Engineer: The target is the bacterial UPF0235 protein YggU: MTRCEDGLVLRLYIQPKASRDSIVGLHGDEVKVAITAPPVDGQANSHLIKFLGKQFRVAKSQIVIEKGELGRHKQVKIIHPQQIPPEITALTE

The starting antibody Fv is: VH: QVQLVQSGAEVKKPGASVKVSCKAFGYTSTGLYMHWVRQAPGQGLEWVGSIRFSDGDTNYAQKFQGRVTMTRDTSISTAYMELSRLRSDDTAVYYCAREELTPGPKMIWGQGTMVTVSS VL: DIQMTQSPSSVSASVGDRVTIACRASESVGYSLNWYQQRPGKAPQLLIYAANYLQSGVPSRFSGSGSGTDFTLTINSLQPEDFATYYCQQDYSEPWTFGGGTKLEIK

The two are predicted to dock like this:
Amino acid sequence: MTRCEDGLVLRLYIQPKASRDSIVGLHGDEVKVAITAPPVDGQANSHLIKFLGKQFRVAKSQIVIEKGELGRHKQVKIIHPQQIPPEITALTE
Amino acid sequence: QVQLVQSGAEVKKPGASVKVSCKAFGYTSTGLYMHWVRQAPGQGLEWVGSIRFSDGDTNYAQKFQGRVTMTRDTSISTAYMELSRLRSDDTAVYYCAREELTPGPKMIWGQGTMVTVSS
Amino acid sequence: DIQMTQSPSSVSASVGDRVTIACRASESVGYSLNWYQQRPGKAPQLLIYAANYLQSGVPSRFSGSGSGTDFTLTINSLQPEDFATYYCQQDYSEPWTFGGGTKLEIK
């Protein structure tokens, strides 16, 4: 997980089909994110982007999946976050 | 290498319906939204709505609610927009645009379909 | 619905000039503001997303700035190929809404 000039780059491990959406915490050197969407990659990605948008208070266009589009291990950039969740604030260094 | 190819121009009379198709080539992920945007001659751009390929989830601008139906056929990677009870002010070029979720173009646009509504 | 207002509606400028196009949203859209370029007879093309990020392949003479309700597209050292109409578009909330456009004419 890395800060850049105008955003935040996160390495994520995605747990689909969870009972609720949440930022769970660290999973190794990745942030584990649970989402309720089924493990169909396109649906999971669309749902993930919506969830992260709410957490960071940004539009979908401000969330870029840089790597791992088809897998559970993803690198995601959050551009101009208006809010950083506490679970992520502890990890920004 | 994603490409969107739309159906040909249509001429319709007021009160009729039109159905425009948009076929995606190259990348066929079912989780992406297809958006429809129209542009009347000499005018700006107007969002009509969207459909997600995987489950058919639709969102329509309030202006078109009750007159527009968006559908898709995942087996041929094609989205459709049907607009009913046409009026002259529906004359426009109708574009489809596919949402991207990874670095690169954020939207891939079709070539546009001219729909002319006249008596 | 969030209304987007562009100004000016048209601008005439010379090759090499710096051109600035303004876009105002009726309520805050944060950084959720895109810029499109549309050449005559062509589909719109994404130029800038998230207020100031250049789309891949867009020349560095284009830049975007602003947040909230007030945004600016700047073209430094205008080129002949920049003759087009430019639209701002918010994707903060649905329905997505576009500005009325700014037609750039090169003298």

Analyst: The structures here are computed, so every effect on binding is a prediction and not a measurement.

Engineer: Numbering sequentially along each chain, what happens with heavy-chain E99Q plus light-chain S32H and A50M?

Analyst: Predicted affinity decreases. These replacements remove a charge from CDR-H3 and enlarge small residues in CDR-L1 and CDR-L2. Neither this candidate nor the start has a reliable pose, so contacts cannot explain the result. The start remains the parent sequence.

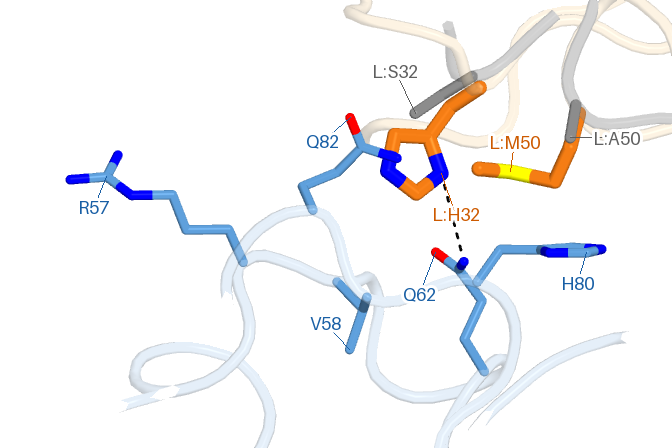
Light-chain S32H and A50M near target R57, V58, Q62, H80 and Q82, with the old binder overlaid on the new pose, old side chains gray, new ones orange and target residues blue. In every panel, a dashed line is a polar contact in that particular model; the description keeps to bonds found in a majority of the models.

Engineer: What about heavy-chain R52K with light-chain S32Y?

Analyst: That pair underperforms in silico and is dropped. It keeps a positive charge in CDR-H2 and adds a ring to CDR-L1, but the antibody's placement is still too uncertain to interpret.

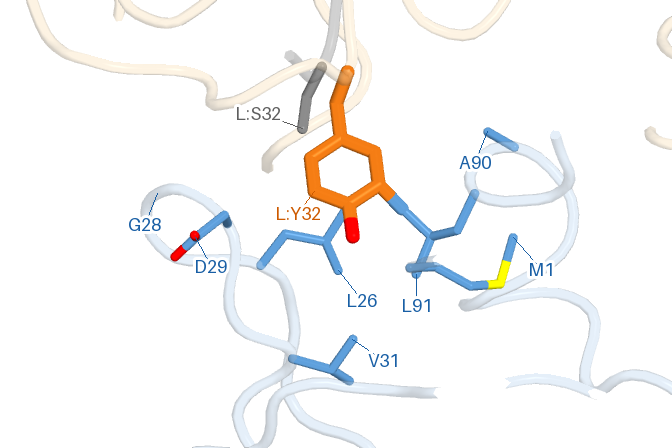
Light-chain S32Y near target L26, G28, D29 and V31, with the old binder overlaid on the new pose.

Engineer: And heavy-chain Y33R and T102A?

Analyst: The candidate is less likely to bind, by the model, so the parent sequence stands. CDR-H1 trades a ring for a charge and CDR-H3 loses a hydroxyl, again without a dependable pose.

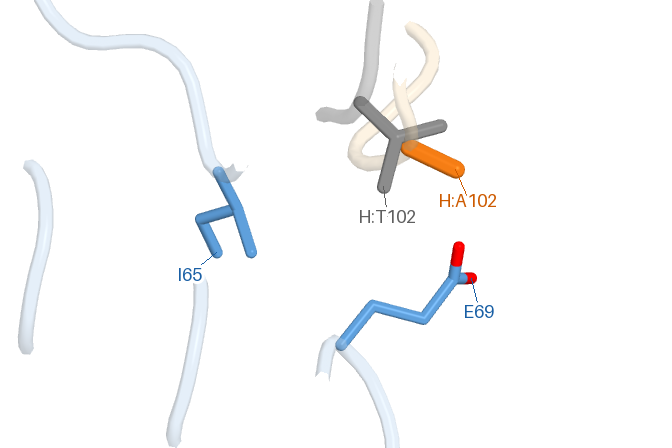
Heavy-chain T102A with target I65 and E69.

Engineer: How does heavy-chain S54D fare with light-chain Y49R and D91P?

Analyst: The combination is predicted to be deleterious and is set aside. It adds charges to CDR-H2 and the light-chain framework, while proline may constrain CDR-L3. With the docking unresolved, the cause stays open.

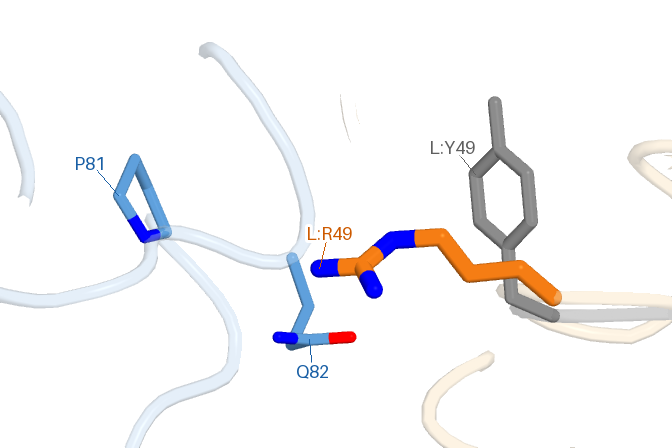
Light-chain Y49R near target P81 and Q82, with the old binder overlaid on the new pose.

Engineer: What do heavy-chain G31D and light-chain N52S do?

Analyst: Predicted affinity increases, and this becomes the parent sequence. A credible pose now appears, in which heavy-chain D31 in CDR-H1 rests against target Q43 and forms a backbone hydrogen bond with target S46. Light-chain S52 in CDR-L2 makes no lasting contact. That points toward the aspartate, though the pair does not isolate it.

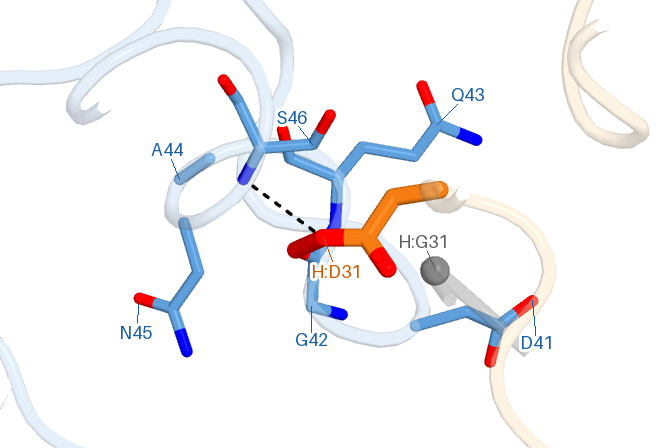
Heavy-chain G31D with target D41 through S46.

Engineer: What about heavy-chain S54G with light-chain Y31L?

Analyst: Predicted affinity decreases sharply, and neither is kept. In the parent sequence, heavy-chain S54 in CDR-H2 meets target Q43, and light-chain Y31 in CDR-L1 lies against target H80. The candidate has no reliable pose, perhaps because removing the serine side chain and the aromatic ring loosens two separate contact patches.

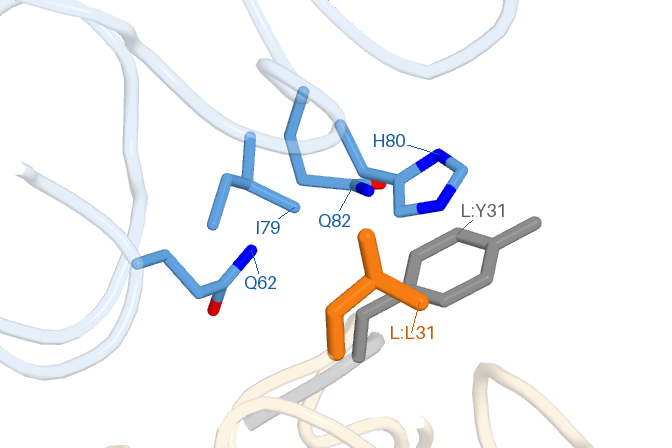
Light-chain Y31L near target Q62, I79, H80 and Q82, with the candidate overlaid on the earlier pose.

Engineer: And heavy-chain T30R and T102R with light-chain Y49L?

Analyst: This candidate outperforms the parent sequence in silico and takes its place. Heavy-chain T102 touches target I65 and hydrogen bonds to target E69, whereas R102 lies against E69, a plausible charge match. Heavy-chain R30 loses threonine's faint contact with target D41 and Q43. Light-chain L49 settles against target S61, where tyrosine only grazes S61 and I79.

The pose also shifts. Heavy-chain Y27 reaches target D41 and G42, and heavy-chain L101 meets target S46, while the salt bridge from heavy-chain E99 to target K60 disappears. No single replacement can take the credit.

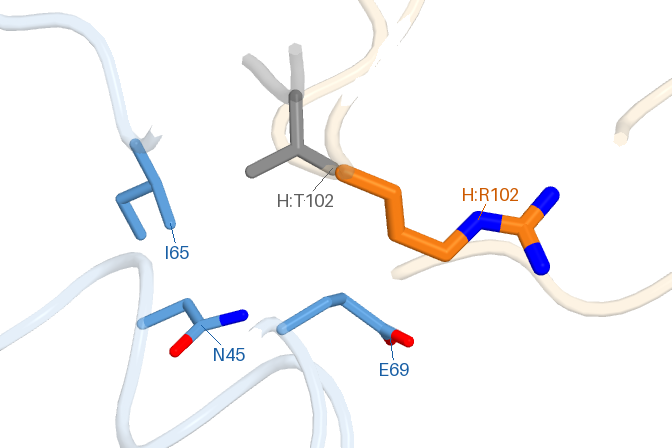
Heavy-chain T102R with target N45, I65 and E69.

Engineer: What follows from heavy-chain R102T and P105Y?

Analyst: The candidate is far less likely to bind, by the model, and is discarded. In CDR-H3, it removes the arginine beside target E69 and swaps a proline with no stable target contact for a bulky ring. The pose becomes uncertain. Lost charge pairing or an altered loop shape could be responsible.

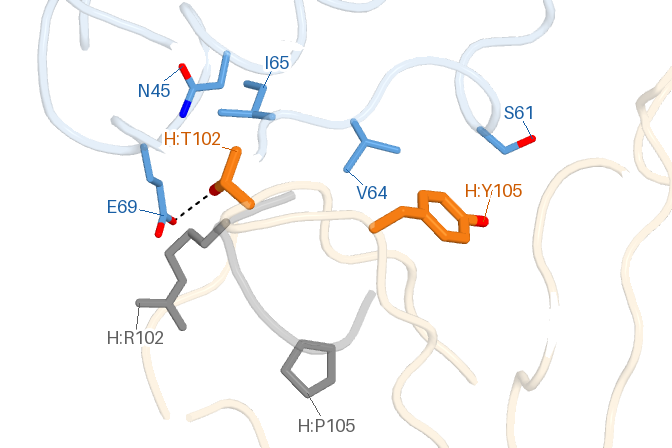
Heavy-chain R102T and P105Y with target N45, S61, V64, I65 and E69.

Engineer: What does heavy-chain L32Y do alone?

Analyst: It is predicted to be strongly beneficial and joins the parent sequence. Direct contact hardly explains this, since leucine has no steady partner and tyrosine only brushes target S46. The pose moves, however. Heavy-chain Y27 releases target D41 and G42, while heavy-chain D31 gains contact with target G42 and Q43 and a hydrogen bond to the N45 backbone. The tyrosine may help position CDR-H1 so that its neighbor fits better.

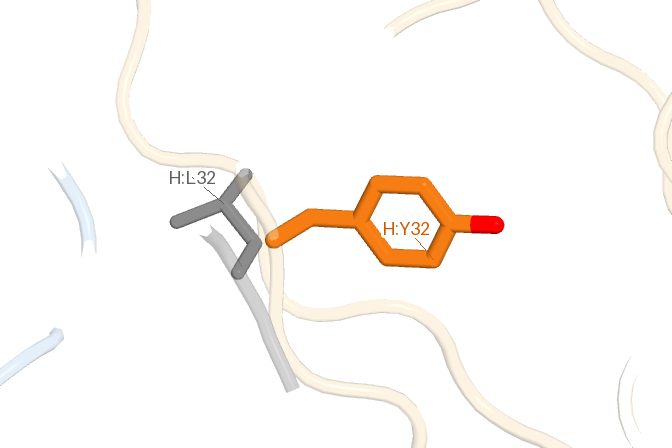
Heavy-chain L32Y, with the old binder overlaid on the new pose and no target residue close enough to draw.

Engineer: How about heavy-chain D31N with light-chain Y31G?

Analyst: The pair underperforms badly in silico, leaving the parent sequence unchanged. Heavy-chain D31 hydrogen bonds to the backbone of target N45 and S46 and to the S46 side chain, while light-chain Y31 covers target H80 and Q82. After the replacements, no pose is convincing. Neutral asparagine may accept those bonds less well, but the missing ring could matter too.

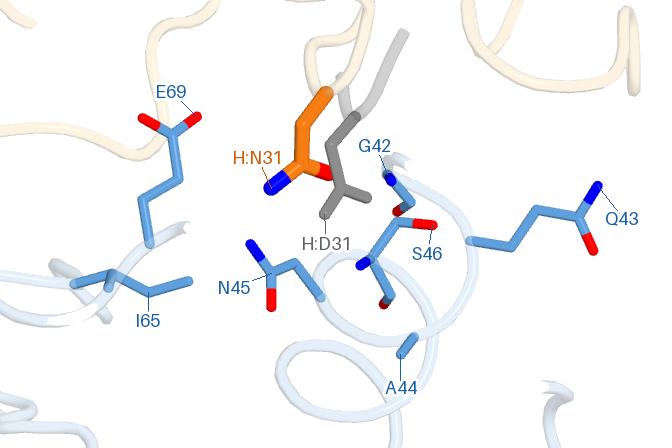
Heavy-chain D31N with target G42 through S46, I65 and E69.

Engineer: And heavy-chain K106Q with light-chain Y31W?

Analyst: Predicted affinity decreases steeply, so both are dropped. Heavy-chain K106 in CDR-H3 hydrogen bonds to the backbone of target S61 and I63, whereas glutamine merely skims target V64. Light-chain W31 keeps target H80 and Q82 and adds Q62. Elsewhere, heavy-chain S54 and E99 lose hydrogen bonds. The larger ring apparently cannot offset the lost polar contacts, and may itself disturb the fit.

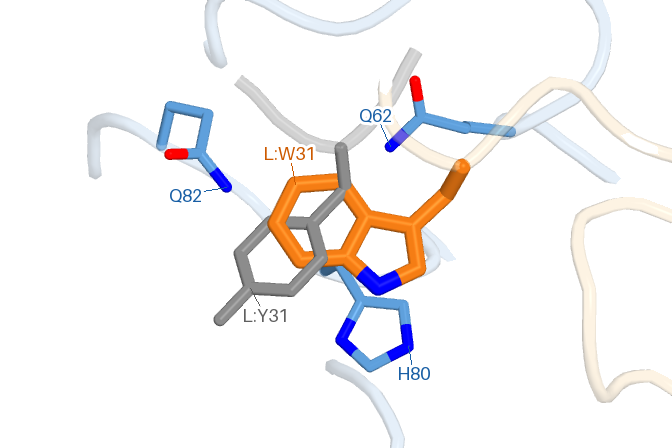
Light-chain Y31W with target Q62, H80 and Q82.

Engineer: What happens with heavy-chain D31G and light-chain G30I?

Analyst: They are predicted to be strongly deleterious and are not retained. Glycine gives up the aspartate's hydrogen bonds and only grazes target D41, G42 and S46. Light-chain I30 makes fuller contact with target Q82, but light-chain D91 leaves target A59. Losing the aspartate's network seems the likeliest cause.

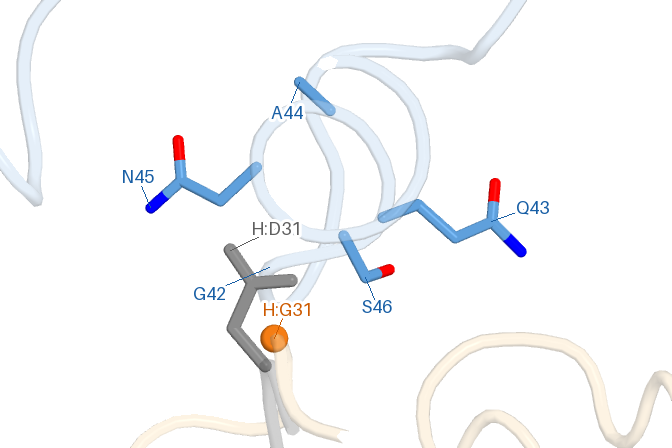
Heavy-chain D31G with target G42 through S46.

Engineer: What about light-chain S32R by itself?

Analyst: By the model, binding becomes much less likely, so serine stays. Its hydrogen bond to target Q62 gives way to an unresolved pose. A long, charged arginine probably cannot fit where a small hydroxyl does.

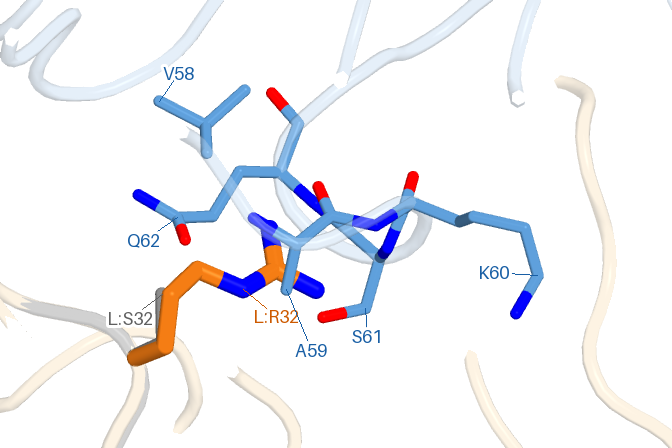
Light-chain S32R near target V58 through Q62, with the candidate overlaid on the earlier pose.

Engineer: How do heavy-chain P105Y and light-chain L49Y fare?

Analyst: Predicted affinity increases, and both enter the parent sequence. Heavy-chain Y105 reaches target S61, which proline does not, and light-chain Y49 keeps leucine's contact with that serine. Heavy-chain Y33 gains contact with target K50. Heavy-chain R52 escapes that lysine's like charge and hydrogen bonds to target H47, although heavy-chain S54 loses its bond to target S46.

Since heavy-chain P105Y is tolerated here, its earlier poor showing may reflect the accompanying R102T or the different surrounding sequence.

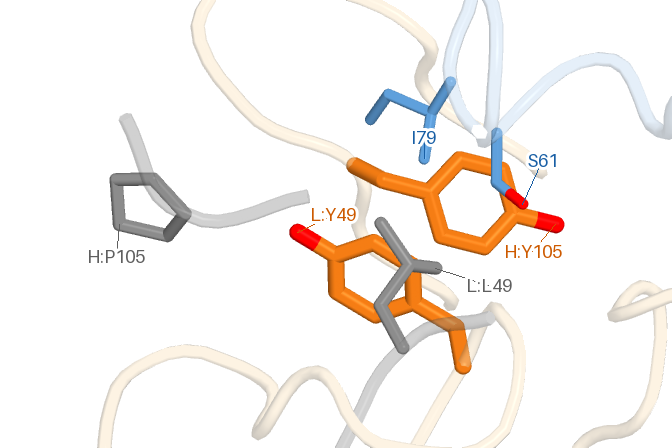
Light-chain L49Y and heavy-chain P105Y with target S61 and I79.

Engineer: What does heavy-chain L101Q do?

Analyst: It underperforms in silico, and leucine is kept. This CDR-H3 leucine nestles among target S46, I49 and K60. Glutamine still touches I49 and bonds to the K60 backbone, but heavy-chain Y33 and R52 lose their hydrogen bonds to the target. Despite new bonds elsewhere, the site appears to prefer a nonpolar side chain.

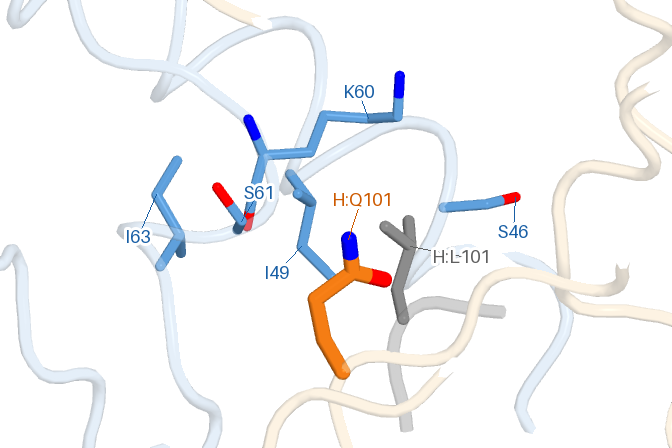
Heavy-chain L101Q with target S46, I49, K60, S61 and I63.

Engineer: And heavy-chain D31Q and R52Y with light-chain S32I?

Analyst: Predicted affinity decreases greatly, and the parent sequence stands. All three original residues form hydrogen bonds: heavy-chain D31 with target N45 and S46, heavy-chain R52 with target H47, and light-chain S32 with target Q62 and the A59 backbone. The candidate cannot be placed reliably, plausibly because those bonds are disrupted together.

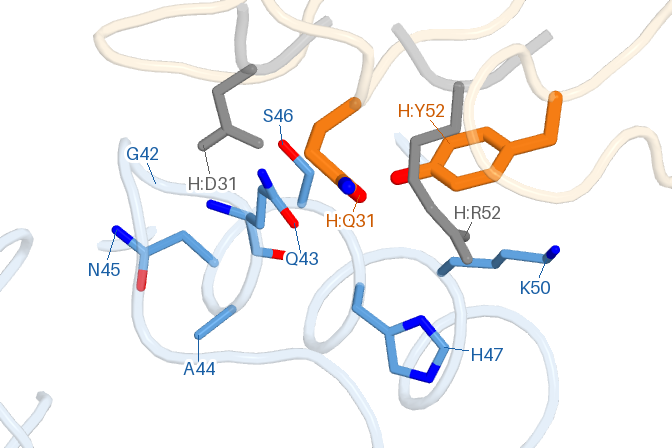
Heavy-chain D31Q and R52Y with target G42 through H47 and K50.

Engineer: Which design ranks best overall?

Analyst: The one carrying heavy-chain T30R, G31D, L32Y, T102R and P105Y with light-chain N52S. It far outperforms the start in silico and has a confidently modeled interface: VH: QVQLVQSGAEVKKPGASVKVSCKAFGYTSRDYYMHWVRQAPGQGLEWVGSIRFSDGDTNYAQKFQGRVTMTRDTSISTAYMELSRLRSDDTAVYYCAREELRPGYKMIWGQGTMVTVSS VL: DIQMTQSPSSVSASVGDRVTIACRASESVGYSLNWYQQRPGKAPQLLIYAASYLQSGVPSRFSGSGSGTDFTLTINSLQPEDFATYYCQQDYSEPWTFGGGTKLEIK

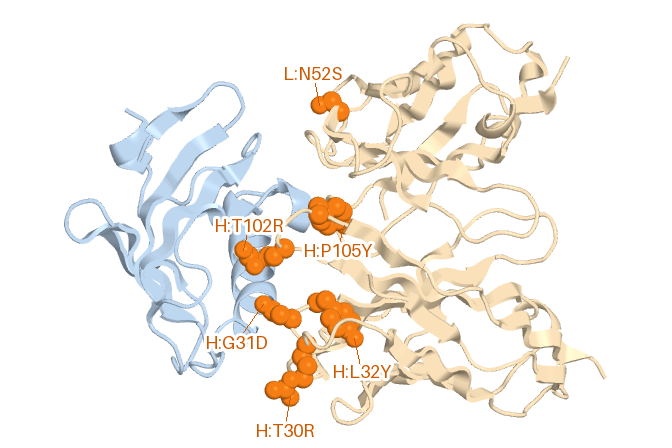
The final complex, with the target pale blue, the binder pale orange and side chains that differ from the start as orange spheres.

Engineer: What does this target want from a binder?

Analyst: The predictions favor an aspartate at heavy-chain 31, bonding to the target helix at N45 and S46, with tyrosine at heavy-chain 32 as likely support. Heavy-chain Y33 and R52 engage the same helix, and nonpolar heavy-chain L101 fills the space by target I49 and K60. Salt bridges join heavy-chain E99 to target K60, heavy-chain R102 to target E69, and light-chain E94 to target K50.

They also favor a small, polar serine at light-chain 32 beside target Q62, with tyrosines around it: heavy-chain Y105 and light-chain Y49 at target S61, and light-chain Y31, Y53 and Y92 at target H80, I79 and R57, respectively.

The clearest predicted liabilities are arginine at light-chain 32 and glutamine at heavy-chain 101. Replacing heavy-chain D31, R102 or K106, or light-chain Y31, also looks unfavorable, though that evidence comes only from combined replacements.